Nanobody variants against interleukin-1

Target, interleukin-1: MQRGKDPHERAKNAKGYILCPYPYICILTFSTGLSVIRPIVGNIQDNNHLVWVLQGQTLISVPGKHGKVPVTIALTPCKHPEALEKDRGNPVYLGLKEPQFCLLCTKVEDQPTLKLTEQNIMDLYNQAEPVKPFLFYHNQSGTTSTFESVAFPGWFIAVCSKGDCSLILTQELGQTYTTDFKFTVLA

Starting nanobody, numbered sequentially along the chain: EVQLVESGGGLVQAGGSLRLFCAASGFTLNNYFIAWLRQAPGKRREWVAYIIIKSGTEYADSVRDRFTISRDNAKNTVSLQMNSLKPEDTAIYFCAALSFRSAVDLEDVDWYDHWGQGTQVTVSS

The two are predicted to dock like this:
Amino acid sequence: MQRGKDPHERAKNAKGYILCPYPYICILTFSTGLSVIRPIVGNIQDNNHLVWVLQGQTLISVPGKHGKVPVTIALTPCKHPEALEKDRGNPVYLGLKEPQFCLLCTKVEDQPTLKLTEQNIMDLYNQAEPVKPFLFYHNQSGTTSTFESVAFPGWFIAVCSKGDCSLILTQELGQTYTTDFKFTVLA
Amino acid sequence: EVQLVESGGGLVQAGGSLRLFCAASGFTLNNYFIAWLRQAPGKRREWVAYIIIKSGTEYADSVRDRFTISRDNAKNTVSLQMNSLKPEDTAIYFCAALSFRSAVDLEDVDWYDHWGQGTQVTVSS
């Protein structure tokens, strides 16, 4: 996380520039005066240097070396947090930059379950109402992030500590699963 | 209030195709998860497919690769294209809607707030 950086980051090209005035919001402004919102994109890993890779339609946690390309995570804020609990973190949508998949939480056989579905993250961002199954409370402490399901309070995105397992939702905050991740912004 | 009306049902031979339509009035479907569910004679209502916004779709295993759910925003409708129909697809098909804020279980019949009256699909051998 880039806590020590100026919250707006300037990048210029011949016809426009990027300004990030808030931690989750980047605006590309063209010389014509047109502005567009961009998702923040980044890499994610845990304290054991495990990264997330896409295998079929499933995210798995693996060692960061050799042969597998880590996914690039896309993140956008919820524009309408007033209907959500305060003080649980910043509500965000999470997805992949490529392919355009988003994470959601829903019950399968009465069990809160993390799913990955084809969904453009900017379509979620642009909704007039919070799209609750796709929302996570992002909490950041130093360089460490957690992602708690808005639909299922107390359930967090997790990976097994040993690696080579699918991402899950869990209530168990112990040694078997880790819920702490380092999200490194790329743009 | 959301009002949903299904159409397009009928009798078809096995291996044939039908296209069902769900028309909404009162609100735009864009603010809702929209699903098709079905109830065969003597059985409980079961989820068939849902569509989230533009491209987020999911299907029950029994219909995957044969059915396609899609949305027409200009007509405020959702459709279900049903190909390679089998006798076990015979059922009353319902369109249902669940608001984005209320959604927890997209595959559970009991979570959907608004329902149409249903349209009969009969697949003969």

All structures and changes in binding described here were computed, and none was measured.

The first design put threonine in place of the nanobody's Gly56 in CDR2 and serine in place of Ala103 in CDR3, and it ranked far lower than the starting sequence. Gly56 had only grazed target residues Thr117, Glu118 and Gln119, while Ala103 had rested against target Pro133. The variant could not be placed reliably on the target. Crowding by the branched threonine or a polar serine beside the proline ring could have been responsible.

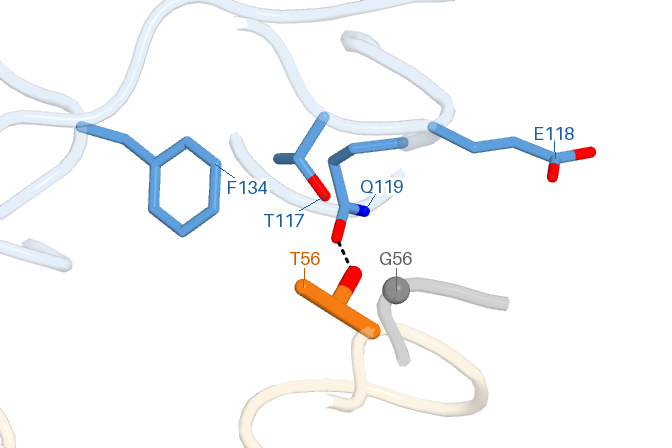
Threonine in place of Gly56 near target Thr117, Glu118, Gln119 and Phe134, with the old side chain gray, the new one orange and target residues blue. Each close-up shows one of several predicted models, with close polar atoms joined by dashes; the text follows the consensus of the predictions, so the two can differ.

Tyrosine in place of Leu106 and serine in place of Asp108, both in CDR3, gave a predicted loss. Leu106 had made a backbone hydrogen bond to target Thr106, whereas Asp108 had no lasting contact. That pointed tentatively to the bulkier tyrosine, although no dependable complex emerged to support the idea.

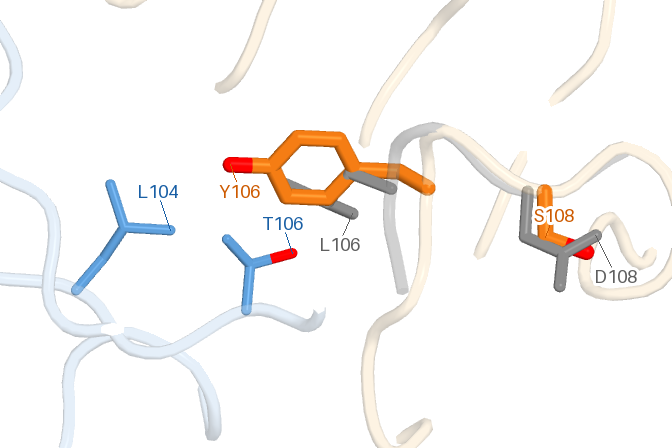
Tyrosine in place of Leu106 and serine in place of Asp108, with target Leu104 and Thr106.

With phenylalanine in place of Val104 in CDR3, predicted affinity fell sharply. The valine had packed against target Phe152 and made a backbone hydrogen bond to target Thr106. The variant's binding position was uncertain, but the aromatic ring was probably too large for a space that suited valine.

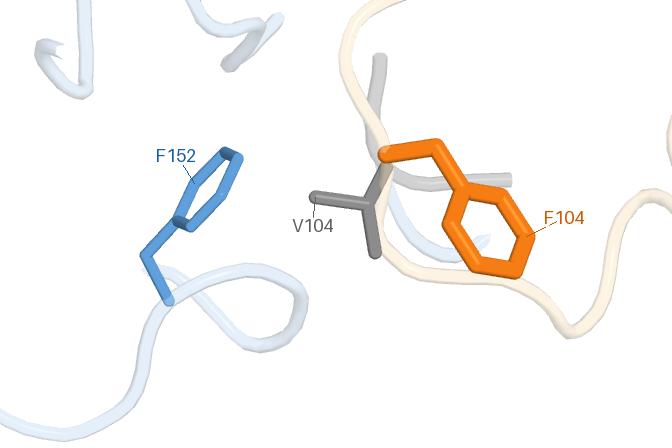
Phenylalanine in place of Val104, with target Phe152.

Phenylalanine in place of Ile52 in CDR2, together with glutamine in place of Leu106, was predicted to be strongly deleterious. Ile52 had made a nonpolar contact with target Phe134, and Leu106 had bonded through its backbone to target Thr106. No trustworthy arrangement was found, so extra bulk at the first position and extra polarity at the second both remained possible causes.

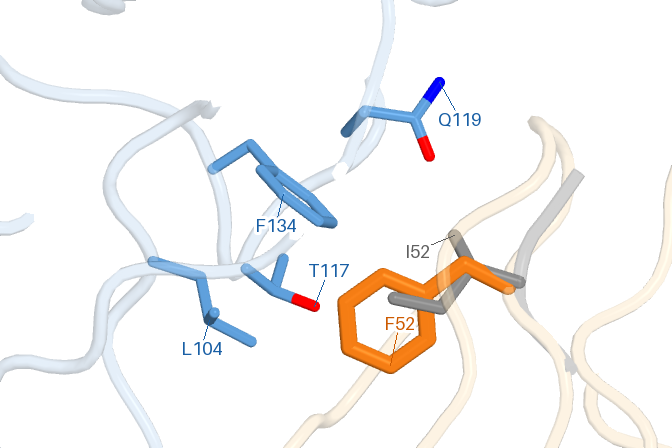
Phenylalanine in place of Ile52, overlaid on the parent's pose, with target Leu104, Thr117, Gln119 and Phe134.

Tyrosine in place of Glu107 in CDR3 made the modelled interaction much stronger. The glutamate had formed a salt bridge with target Lys115, and the tyrosine hydrogen-bonded to the same lysine. Packing also appeared elsewhere, with the nanobody's Asn31, Phe33 and Leu106 meeting target Glu129, Phe134 and Thr106, respectively. Tyrosine costs less to withdraw from water than a charged glutamate, so it may have kept a polar link while letting the interface close more fully. This design became the parent sequence.

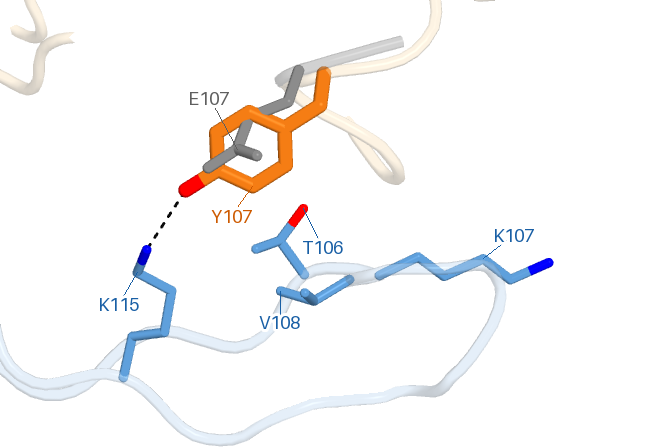
Tyrosine in place of Glu107, with target Thr106, Lys107, Val108 and Lys115.

Serine in place of both Arg101 and Tyr107 in CDR3 brought a large predicted loss. Arg101 had shared a backbone hydrogen bond with target Pro130, but Ser101 only brushed target Glu129 and Lys132. Ser107 lost the bond to target Lys115, and the nanobody's Asn31, Phe33 and Ile53 also gave up packing. The short serines seemed to loosen the wider interface, though their shares could not be separated.

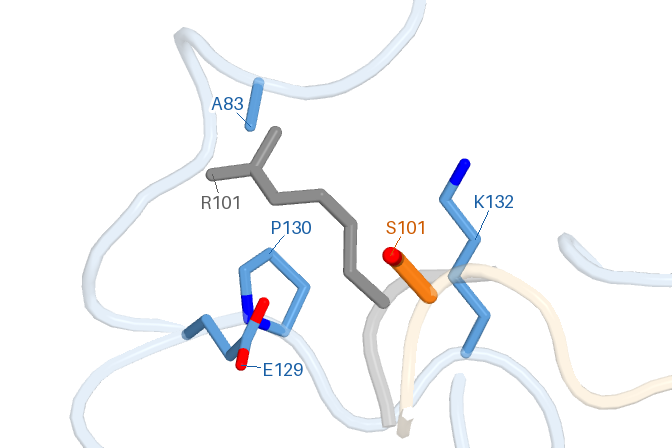
Serine in place of Arg101, with target Ala83, Glu129, Pro130 and Lys132.

The next design had alanine in place of Val109 and aspartate in place of Trp111, and it ranked higher than the parent sequence. Neither CDR3 position held a steady contact with the target before or after, so the contacts did not explain the gain. Both edits were carried forward.

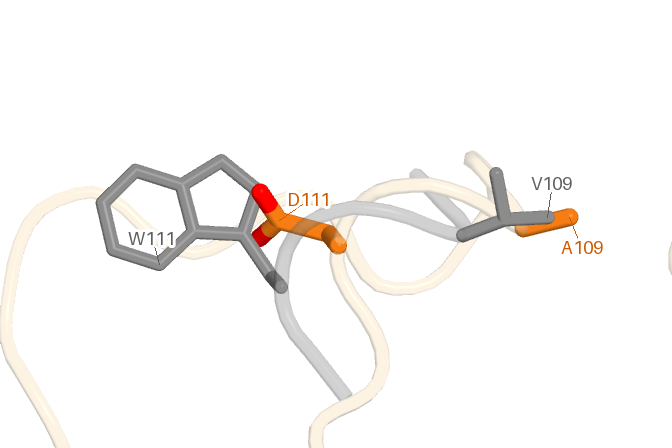
Alanine in place of Val109 and aspartate in place of Trp111, with no target residue near enough to draw.

Proline in place of Ser55 in CDR2 and tyrosine in place of Arg101 made predicted affinity fall steeply. Both old residues had touched the target only lightly in the parent sequence. Pro55 now lay against target Glu118, and Tyr101 against target Ala83, Pro130 and Lys132. The added packing may have come at the cost of a constrained CDR2 backbone or the loss of a positive charge near target Glu129.

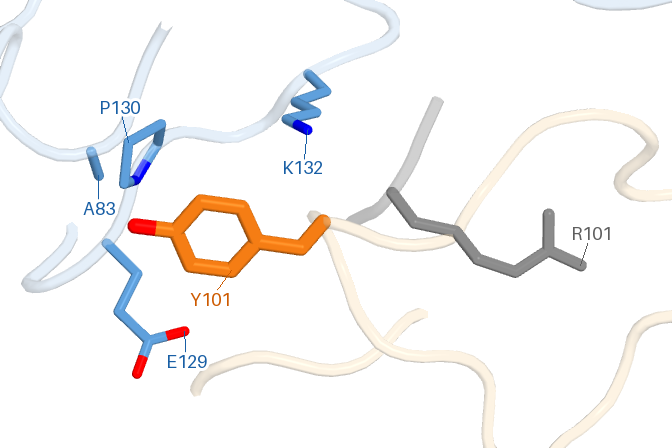
Tyrosine in place of Arg101, with target Ala83, Glu129, Pro130 and Lys132.

With leucine in place of Arg101 and glutamate in place of Tyr107, the modelled interaction got weaker. Leu101 packed against target Ala83 and Pro130, whereas the arginine had made only glancing contact. Glu107 traded the tyrosine's hydrogen bond and its packing against target Val108 and Lys115 for a salt bridge to that lysine. The nanobody's Glu58 lost its own bridge to the lysine, and Leu106 its packing against target Thr106. Given the earlier single edit at position 107, removing the tyrosine was the likelier cause.

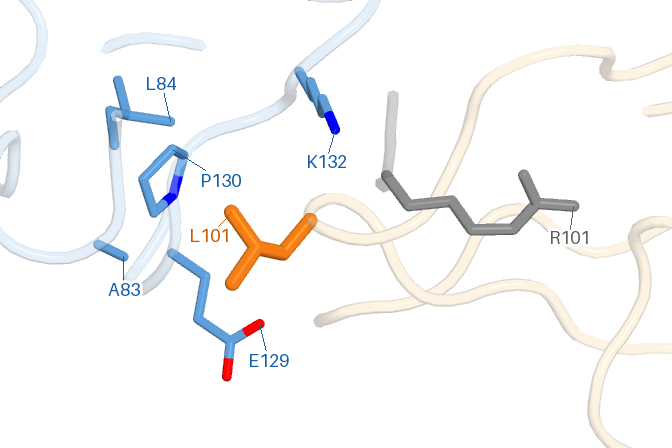
Leucine in place of Arg101, with target Ala83, Leu84, Glu129, Pro130 and Lys132.

A design with leucine in place of Val104 and methionine in place of Asp105 in CDR3 ranked far lower. Leu104 kept the backbone bonds to target Thr106 and Lys107, but its packing shifted from target Thr106 and Pro133 to Ala151 and Phe152. Met105 lay against target Lys107 as the aspartate had, without the complementary charge. Either a poorer fit or the missing charge could have accounted for the loss.

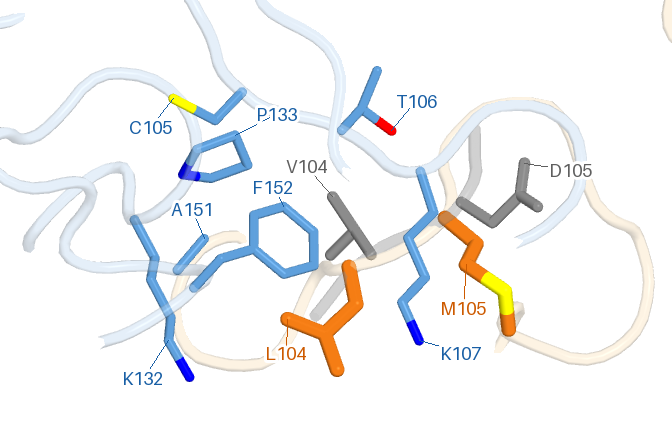
Leucine in place of Val104 and methionine in place of Asp105, with target Thr106, Lys107, Pro133, Ala151 and Phe152.

Glutamate in place of both Leu106 and Tyr107 was predicted to be highly deleterious. The old pair had covered target Thr106, Val108 and Lys115 with a mix of packing and hydrogen bonds. The new complex could not be modelled with confidence, but adjacent negative charges were probably a poor substitute for that largely nonpolar cover.

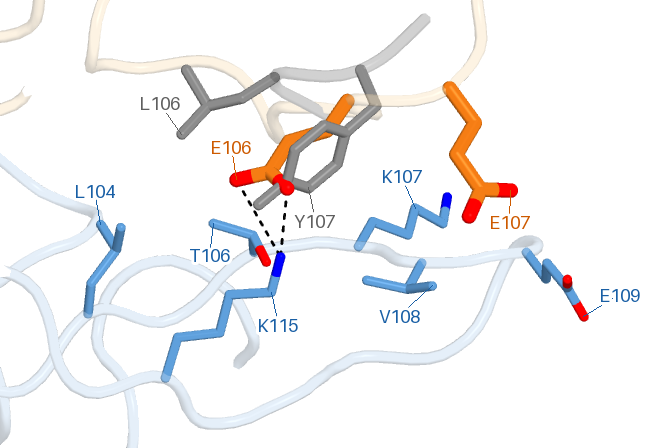
Glutamate in place of Leu106 and Tyr107, with target Leu104, Thr106, Val108, Glu109 and Lys115.

Methionine in place of Phe100 in CDR3 was predicted to be neutral. Like the phenylalanine, it packed against target Val131 and paired its backbone with that of target Lys132. It also reached target Gln127, while the nanobody's Arg101 gained packing against target Glu129. A flexible hydrophobic side chain apparently served about as well as the ring, and the parent sequence kept Phe100.

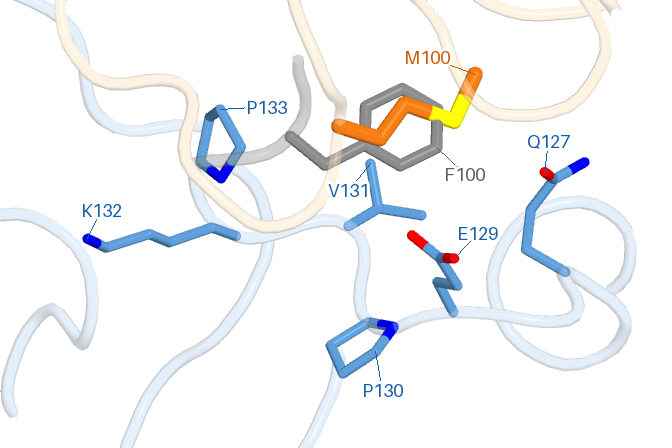
Methionine in place of Phe100, with target Gln127, Glu129, Val131 and Lys132.

Histidine in place of Asn31 in CDR1, combined with alanine in place of Leu106, produced a large predicted loss. Asn31 had only skimmed target Gln127 and Glu129, whereas Leu106 had both packed against and hydrogen-bonded to target Thr106. Trimming the leucine was a plausible cause, but the variant had no reliable placement and the histidine could not be ruled out.

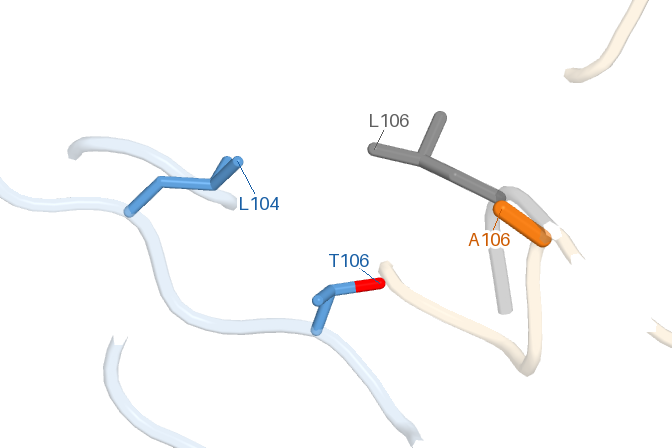
Alanine in place of Leu106, with target Leu104 and Thr106.

With arginine in place of Phe100, predicted affinity dropped greatly. The phenylalanine had sat on target Val131 beside its backbone bond to target Lys132, and the variant yielded no convincing complex. Since methionine had been tolerated, the likely problem was a charge brought against a hydrophobic residue and close to a lysine.

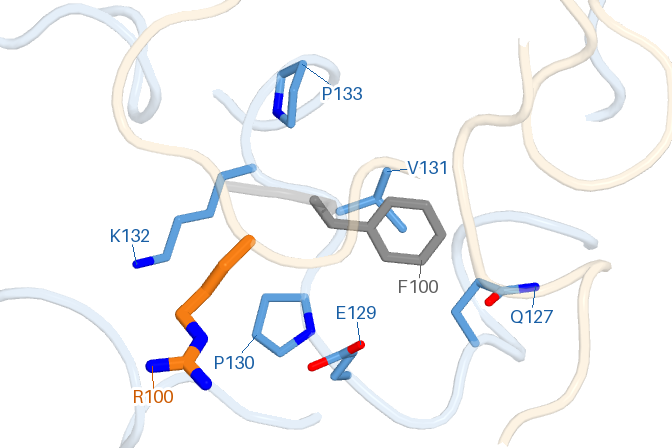
Arginine in place of Phe100, overlaid on the parent's pose, with target Gln127, Val131, Lys132 and Pro133.

Glycine in place of Lys54 in CDR2 left predicted affinity about the same. The lysine's packing and salt bridge with target Asp123 disappeared, as did the contact of the nanobody's Ile53 with target Leu124, while Ser55 gained a hydrogen bond to target Glu118. The new bond may have compensated, or the bridge may have been worth little, as is common near solvent. The edit was not kept.

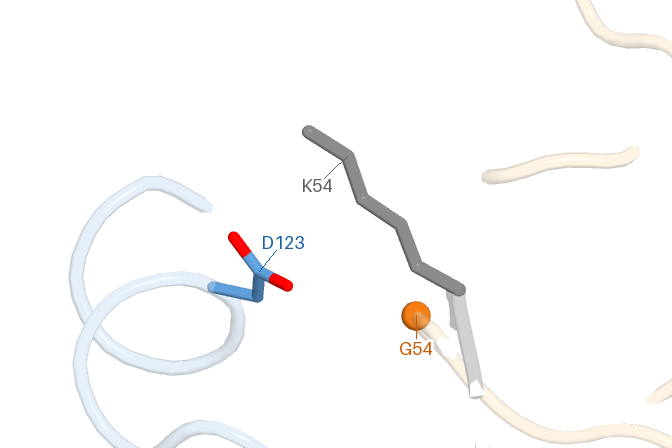
Glycine in place of Lys54, with target Asp123.

Tyrosine in place of Leu106 with glutamate in place of Tyr107 made the modelled interaction much weaker. Tyr106 packed against target Leu104 and Thr106 but lacked the leucine's backbone bond, and Glu107 held none of the old tyrosine's contacts. The nanobody's Ala103 gained contact with target Phe152, but Glu58 lost its bridge to target Lys115. A ring at position 106 apparently could not stand in for one at 107.

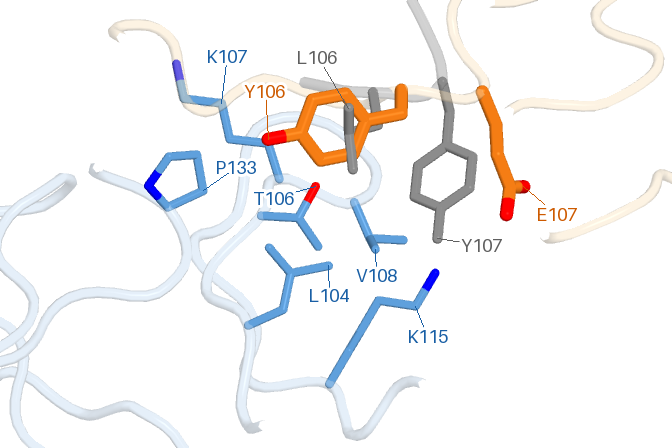
Tyrosine in place of Leu106 and glutamate in place of Tyr107, with target Leu104, Thr106, Val108 and Lys115.

Another design paired asparagine in place of Leu106 with glutamate in place of Tyr107, and it ranked far below the parent sequence. Its position on the target was unresolved. Both edits put smaller or more polar side chains where there had been packing against target Thr106, Val108 and Lys115, which probably explained the loss.

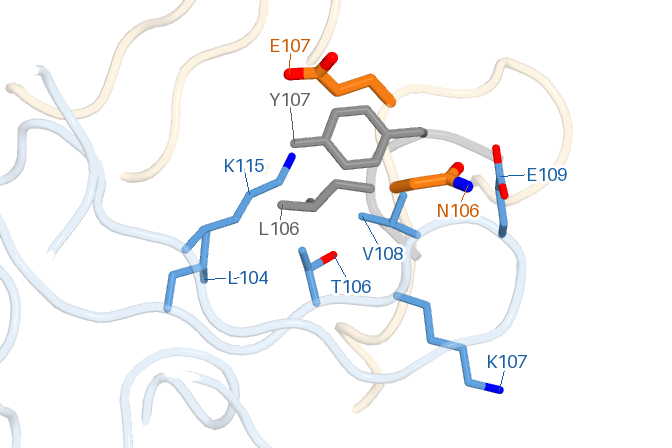
Asparagine in place of Leu106 and glutamate in place of Tyr107, with target Leu104, Thr106, Val108 and Lys115.

Methionine in place of Ile34 in CDR1 and serine in place of Asp108 gave a predicted gain, and both edits were kept. Neither position had a lasting target contact before or after, leaving the gain unexplained by the interface. The same serine had accompanied Tyr106 in an earlier loss, which cast further suspicion on that tyrosine, although the parent sequences differed.

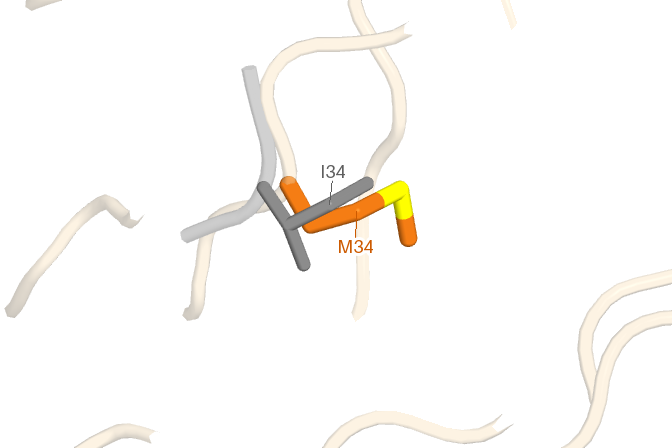
Methionine in place of Ile34, with no target residue near enough to draw.

The best design overall carried Met34, Tyr107, Ser108, Ala109 and Asp111. It ranked far higher than the starting nanobody, and its interface was predicted with confidence.

Final sequence: EVQLVESGGGLVQAGGSLRLFCAASGFTLNNYFMAWLRQAPGKRREWVAYIIIKSGTEYADSVRDRFTISRDNAKNTVSLQMNSLKPEDTAIYFCAALSFRSAVDLYSADDYDHWGQGTQVTVSS

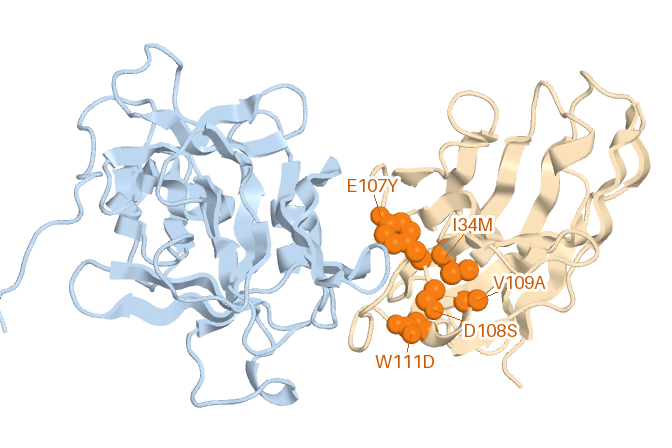
The whole final complex, with the target pale blue, the nanobody pale orange and side chains that differ from the start as orange spheres.

The predictions favored a binder whose CDR3 combined backbone hydrogen bonds with closely fitted side chains along target Thr106 and Lys107 and the target loop from Pro130 to Pro133. The clearest preference was for tyrosine over glutamate at binder position 107, hydrogen-bonded to target Lys115. Position 104 suited a compact valine near target Phe152, and position 100 a hydrophobic phenylalanine or methionine against target Val131. Leucine appeared best at 106, although it was never changed alone. The binder's Phe33, Ile52 and Ile53 supplied further nonpolar packing around target Leu124, Val131 and Phe134. Its Glu58 and Arg101 bridged to target Lys115 and Glu129, while the bridge from Lys54 was dispensable.

The predictions disfavored extra bulk at binder position 104, arginine at 100, and every combination that removed Arg101, Leu106 or Tyr107. They did not consistently reward added contacts or salt bridges, and they favored some paired edits at positions with no steady contact with the target.